User: What chemical problem does this site pose? The target is the receiver domain of a Pirellulaceae signal transduction response regulator, and the binder is a 78-residue miniprotein.

Target: MQSVLEGRRCVIADDVRSSREVLGRWLQEFGLITSCESDGESAWESIQQDECDLVITDIEMPGMSGLELLRNMRSDSNTRVQDLPAIVITSLLDEQVASVVQDFGGTTLVLKPLSKCVLYEVVGCVLGDRPVEPVYTSFQSEQEASGISPSLRYLVDRARASDTR

Starting binder: QAFYIFADKVKIGGRPGYIFIQVPVSEGKSEREVIEEAKNYLIDLYNKAKAKKSKSEYQKAYLKVLEKAIKKAAKLLQ

Modelled complex:
Amino acid sequence: MQSVLEGRRCVIADDVRSSREVLGRWLQEFGLITSCESDGESAWESIQQDECDLVITDIEMPGMSGLELLRNMRSDSNTRVQDLPAIVITSLLDEQVASVVQDFGGTTLVLKPLSKCVLYEVVGCVLGDRPVEPVYTSFQSEQEASGISPSLRYLVDRARASDTR
Amino acid sequence: QAFYIFADKVKIGGRPGYIFIQVPVSEGKSEREVIEEAKNYLIDLYNKAKAKKSKSEYQKAYLKVLEKAIKKAAKLLQ
Repeated sequence: MQSVLEGRRCVIADDVRSSREVLGRWLQEFGLITSCESDGESAWESIQQDECDLVITDIEMPGMSGLELLRNMRSDSNTRVQDLPAIVITSLLDEQVASVVQDFGGTTLVLKPLSKCVLYEVVGCVLGDRPVEPVYTSFQSEQEASGISPSLRYLVDRARASDTR
Repeated sequence: QAFYIFADKVKIGGRPGYIFIQVPVSEGKSEREVIEEAKNYLIDLYNKAKAKKSKSEYQKAYLKVLEKAIKKAAKLLQ
């Protein structure tokens, strides 16, 4: 286990209960303290109320999307929140998804389905600020794939429109 | 399904981040065969990305990560 992970605080934003519970369980096994939130608005509240070291969010969520959550974080006046690392985990297969996530200030993007090993490496790199050695892994799909999502264009347009507030 | 994961730290628009590349590979093959397969896949990705005539800052960083991933794979084969 990477010691840099022990006691670090993570807010998880994922509207799919099975996925949210698996992520929470794995992160706790890595030594993190987790807040599991089912939508972007409750995740945003959690980020603002308590000390947080890491956000893990899906893009597609009812109400506030993961892109809108990122926009709120990056525009926040508190530099601790503004600079908070954000891992985006998504089932969107649009080739431009990674570029869009970066434009909204995501730290990195990981595609679903993911394994415990991949999550461990990604979180370790992000929180430990370390280079990544090449890793062999196999995964078994233990999570349901997310349903068909709205087009990336729609989510981007909505997130940018709400930024005028 | 089996993957080889490559990644590197990047900085885009002044913001630090990571680019992760999940390379699908065959199961049940030797370590060397799997790494060779991953290298060939990375080269294909690099050539496709390099061929784009106009590149965003993200796409330029992606090419650099691919180039480094290819070198890492080649080093593993030594």

Model: The binder must pair with an exposed strand edge, around target Val135 to Phe139, while fitting side chains against neighboring helices that mix nonpolar and polar groups. All structures and outcomes here are computed, not measured, with binding changes reflecting how a structure prediction model scores each variant's interface.

User: With the starting binder as the template, what does Y4L/F6V do?

Model: It scores below the template. In the binder's first strand, Tyr4 lies against target Pro134, Val135 and Tyr136, and Phe6 against Pro134. Leu4 keeps only Tyr136, and Val6 has no lasting contact. Binder Lys72 and Leu76 also lose contacts, so uncovering Pro134 may contribute.

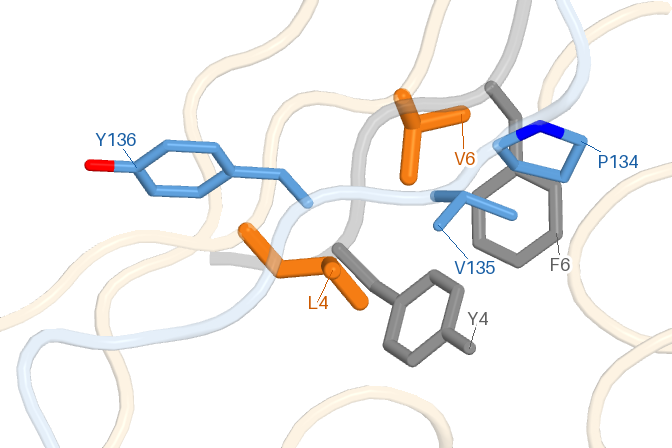
Y4L/F6V beside target Pro134, Val135 and Tyr136, with old side chains gray, new ones orange and target residues blue. In every panel, a dashed line is a polar contact in that particular model; the text follows the consensus of the predictions, so the two can differ.

User: And F6K/V34I?

Model: It is far inferior by the score. Lys6 gives up the ring's contact with target Pro134, while Ile34, in the binder's first helix, meets target Tyr136 as valine does. The charge at position 6 may be the problem, but it is not tested alone.

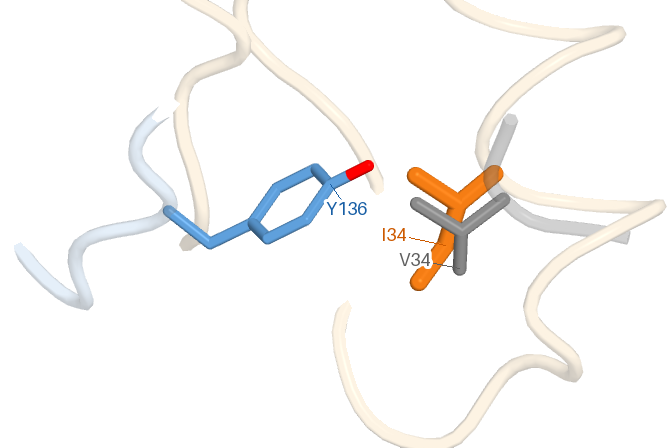
V34I beside target Tyr136.

User: What about F3L/Y58W?

Model: It is predicted to be beneficial and becomes the template. Leu3 preserves the backbone hydrogen bond to target Thr137 and the contact with Phe139. In the binder's second helix, Trp58 covers target Ala98, Ser99 and Gln102 as tyrosine does, and also reaches Glu95. The larger ring plausibly helps, though the mutations are not separated.

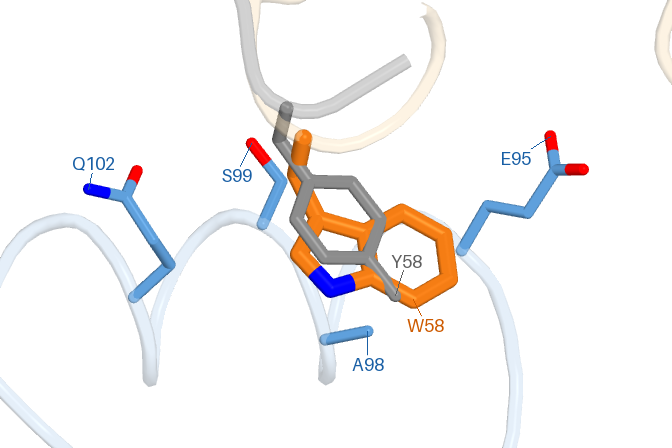
Y58W with target Glu95, Ala98, Ser99 and Gln102.

User: How does L3Y/I5F/A7G compare?

Model: It scores above the template and replaces it. Phe5 retains isoleucine's backbone bond to target Val135 and contact with Val118, and adds side-chain contacts with Val122 and Val135. Tyr3 keeps leucine's partners, while Gly7 largely withdraws from target Val132. Better filling of the valine patch is a likely, though not isolated, cause.

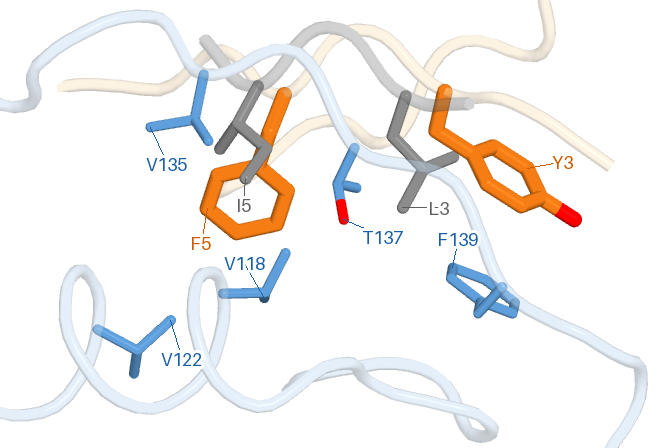
I5F and L3Y with target Val118, Val122, Val135, Thr137 and Phe139.

User: What happens with G17L/S26Y?

Model: The pair is predicted to be deleterious. In the binder's second strand, Gly17 only grazes target Thr107, whereas Leu17 rests against it and Gln102. In a loop, Tyr26 loses serine's faint contact with target Tyr136. Binder Phe20 also leaves target Cys125, so added bulk may disturb the fit.

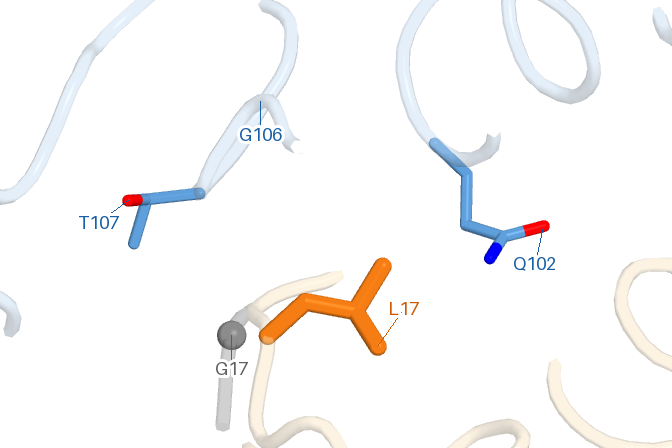
G17L near target Gln102, Gly106 and Thr107.

User: And Y3H/Y18F?

Model: It is predicted to be neutral, so the template stays. His3 keeps tyrosine's contacts. Phe18 loses the hydroxyl's hydrogen bonds to the backbone of target Cys125 and Arg130, but still lies against Cys125, Val126 and Val132 and bonds through its backbone to Thr107 and Thr108. The hydroxyl therefore appears dispensable.

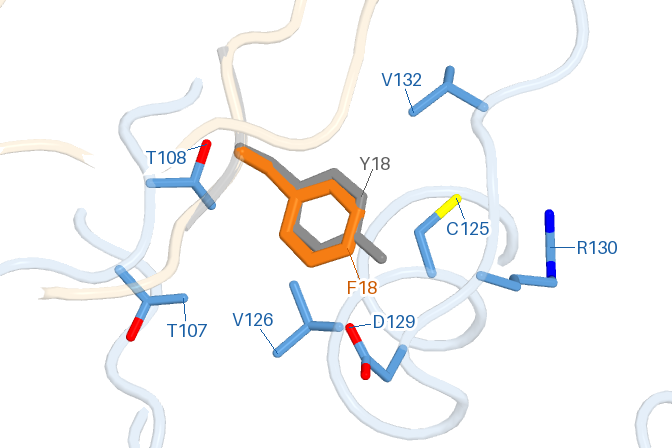
Y18F among target Thr107, Thr108, Cys125, Val126, Asp129, Arg130 and Val132.

User: What does Y18D/F20L do?

Model: It scores far below the template, and the model cannot place the binder reliably. In the template, these second-strand rings together cover target Thr108, Val122, Cys125, Val126 and Val132. Putting a carboxylate on that largely nonpolar surface while shrinking its neighbor probably undermines the interface.

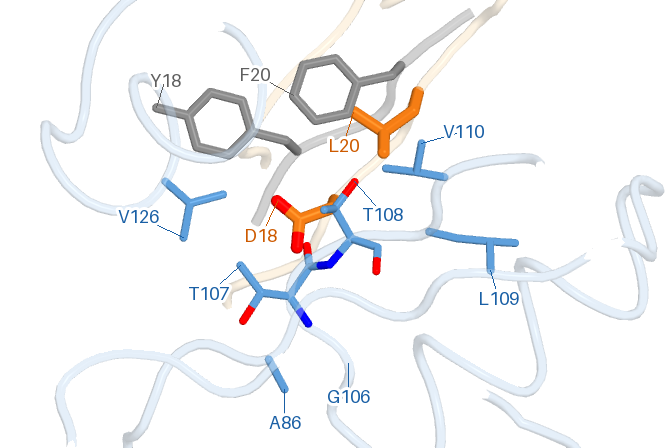
Y18D/F20L laid onto the template's pose, near target Thr107, Thr108, Val110 and Val126.

User: How about Y3D/D8E?

Model: It scores about level with the template and is not kept. Asp3 loses the contact with target Phe139 but maintains backbone bonding to Thr137. Glu8, like aspartate, only brushes target Val132. Position 3 seems to contribute mainly through its backbone.

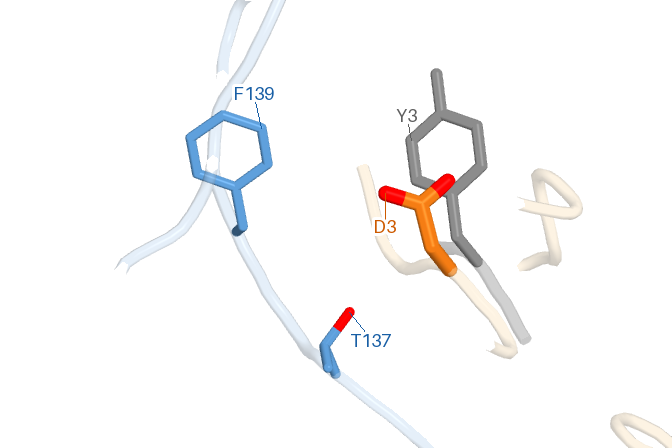
Y3D beside target Thr137 and Phe139.

User: And F5Y/Q22D?

Model: It is far inferior by the score, with no dependable binding arrangement. Tyr5 would bring a hydroxyl into the valine patch that Phe5 occupies. Asp22 would put a charge where glutamine skims target Leu111, Pro113 and Phe139. Either could be costly, since burying polar groups strips away their water.

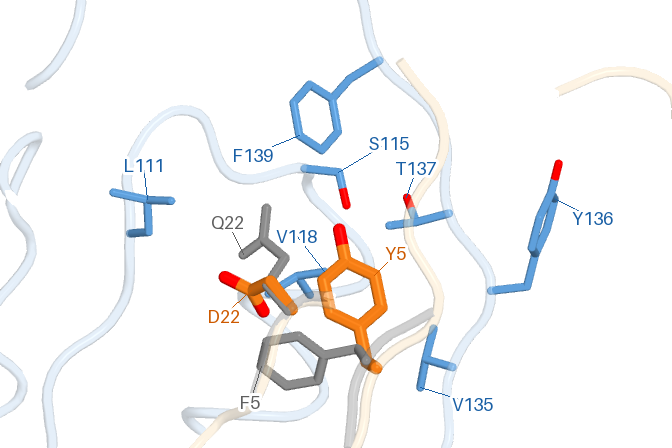
F5Y/Q22D laid onto the template's pose, near target Leu111, Val118, Val135 and Phe139.

User: What about Y18I/V25T/K52R?

Model: It scores below the template. Ile18 keeps the backbone bonds to target Thr107 and Thr108 but loses Val132 and the hydroxyl's bonds. Thr25 has less contact with target Tyr136 than valine, while Arg52 preserves lysine's salt bridge to target Glu95. Reduced nonpolar contact at 18 or 25 could explain the decline.

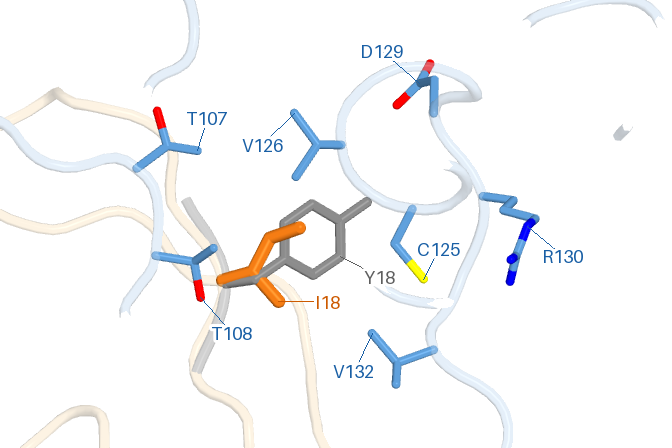
Y18I among target Thr107, Thr108, Cys125, Val126, Asp129, Arg130 and Val132.

User: How does I12T/Y62D fare?

Model: It is predicted to be neutral, leaving the template unchanged. Thr12 keeps isoleucine's contact with target Gln102 and adds a hydrogen bond to it. Asp62 loses tyrosine's contact with target Glu95, as do binder Trp58 and Gln59. The changes may offset each other, or each may matter little.

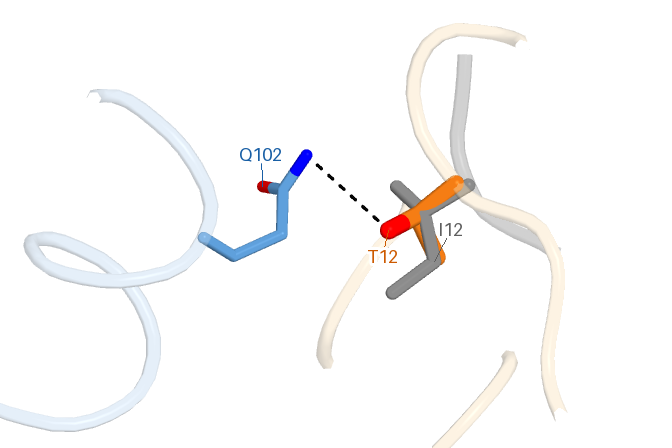
I12T beside target Gln102.

User: And Y3K/F5N?

Model: It is predicted to be strongly deleterious, and the binder's placement becomes uncertain. Tyr3's contact with target Phe139 looks expendable from the aspartate design, so suspicion falls on Asn5, a small polar amide replacing the ring among the target's valines. Lys3 may also contribute.

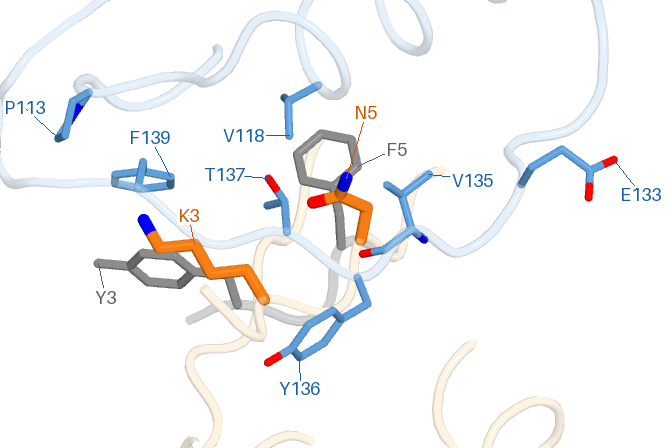
F5N and Y3K laid onto the template's pose, near target Val118, Val135, Thr137 and Phe139.

User: What does Y4L/F6M do?

Model: It is superior by the score and becomes the template. Leu4 keeps target Tyr136 but gives up Pro134 and Val135, and Met6 trades Pro134 for a glancing contact with Val132. These contacts do not explain the gain. Y4L/F6V scores below its own template, but both position 6 and the background differ, so methionine cannot simply take the credit.

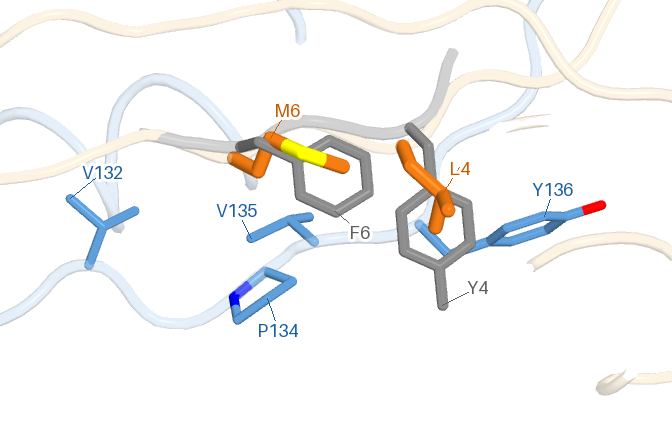
Y4L/F6M with target Val132, Pro134, Val135 and Tyr136.

User: What about F5Q/R15N/K52Q?

Model: It scores far below the template, with no trustworthy pose. Asn15 removes a positive charge close to target Arg74, Gln52 cannot form the salt bridge to target Glu95, and Gln5 replaces the ring in the valine patch. The large drop fits the other designs with a polar group at 5, though each carries additional mutations.

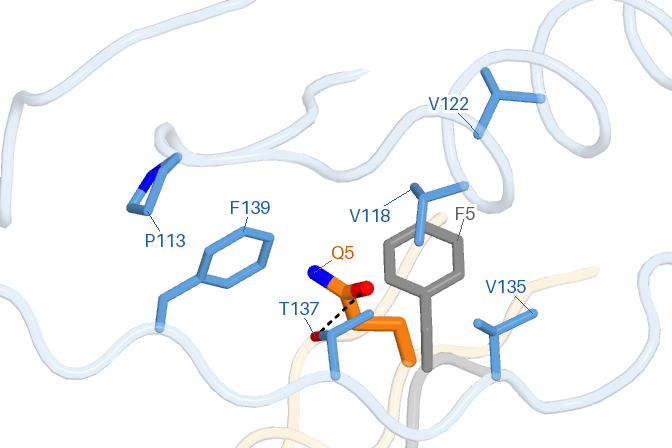
F5Q laid onto the template's pose, near target Val118, Val122 and Val135.

User: And L4I/V25P?

Model: It is far inferior by the score. Leu4 and Val25 both rest against target Tyr136, whereas Ile4 scarcely reaches it and Pro25 makes no stable contact. Binder Glu27 also loses its hydrogen bond to target Ser138. Proline lacks a backbone NH and may distort the second strand, compounding the exposure of Tyr136.

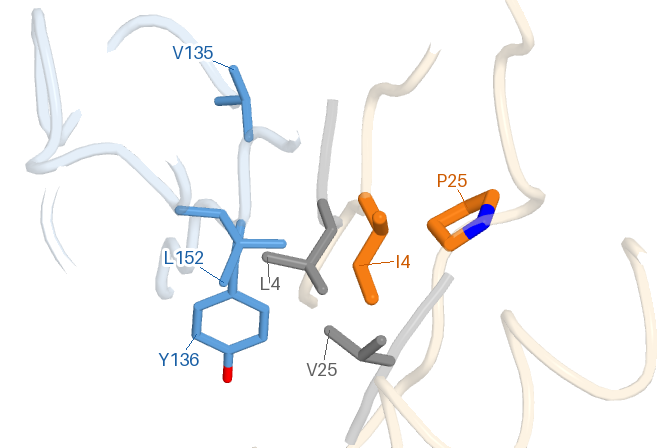
L4I/V25P near target Val135, Tyr136 and Leu152.

User: Which design is best overall?

Model: The template carrying F3Y/Y4L/I5F/F6M/A7G/Y58W relative to the start. It scores far above the starting binder, and its interface is confidently predicted.

Final binder: QAYLFMGDKVKIGGRPGYIFIQVPVSEGKSEREVIEEAKNYLIDLYNKAKAKKSKSEWQKAYLKVLEKAIKKAAKLLQ

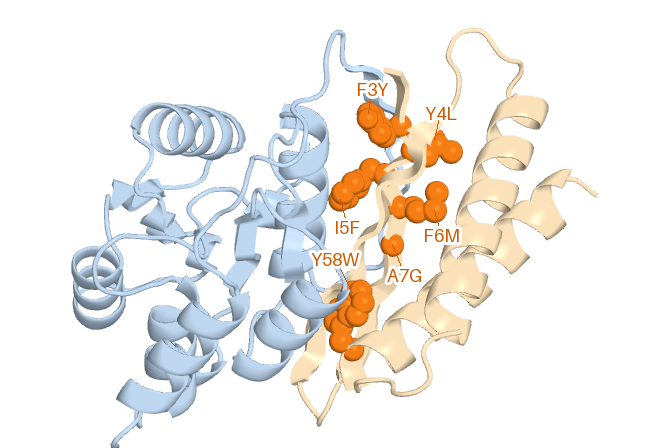
The final complex, with the target pale blue, the binder pale orange and side chains that differ from the start as orange spheres.

User: What does this target want from a binder?

Model: The predictions favor a strand whose positions 1, 3 and 5 make backbone bonds to target Phe139, Thr137 and Val135. Position 3 tolerates varied side chains, while position 5 favors a nonpolar ring among target Val118, Val122 and Val135. Aromatics at binder 18 and 20 cover the adjoining surface, with the hydroxyl at 18 optional. Leu4 and Val25 cover target Tyr136, Trp58 spans the helix from Glu95 to Gln102, and methionine is accepted at 6.

The predictions disfavor designs with polar groups at 5, smaller or charged replacements for the rings at 18 and 20, lysine at 6, proline at 25, or added bulk at 17 and 26. Because these mutations come in combinations, each position's role remains an inference.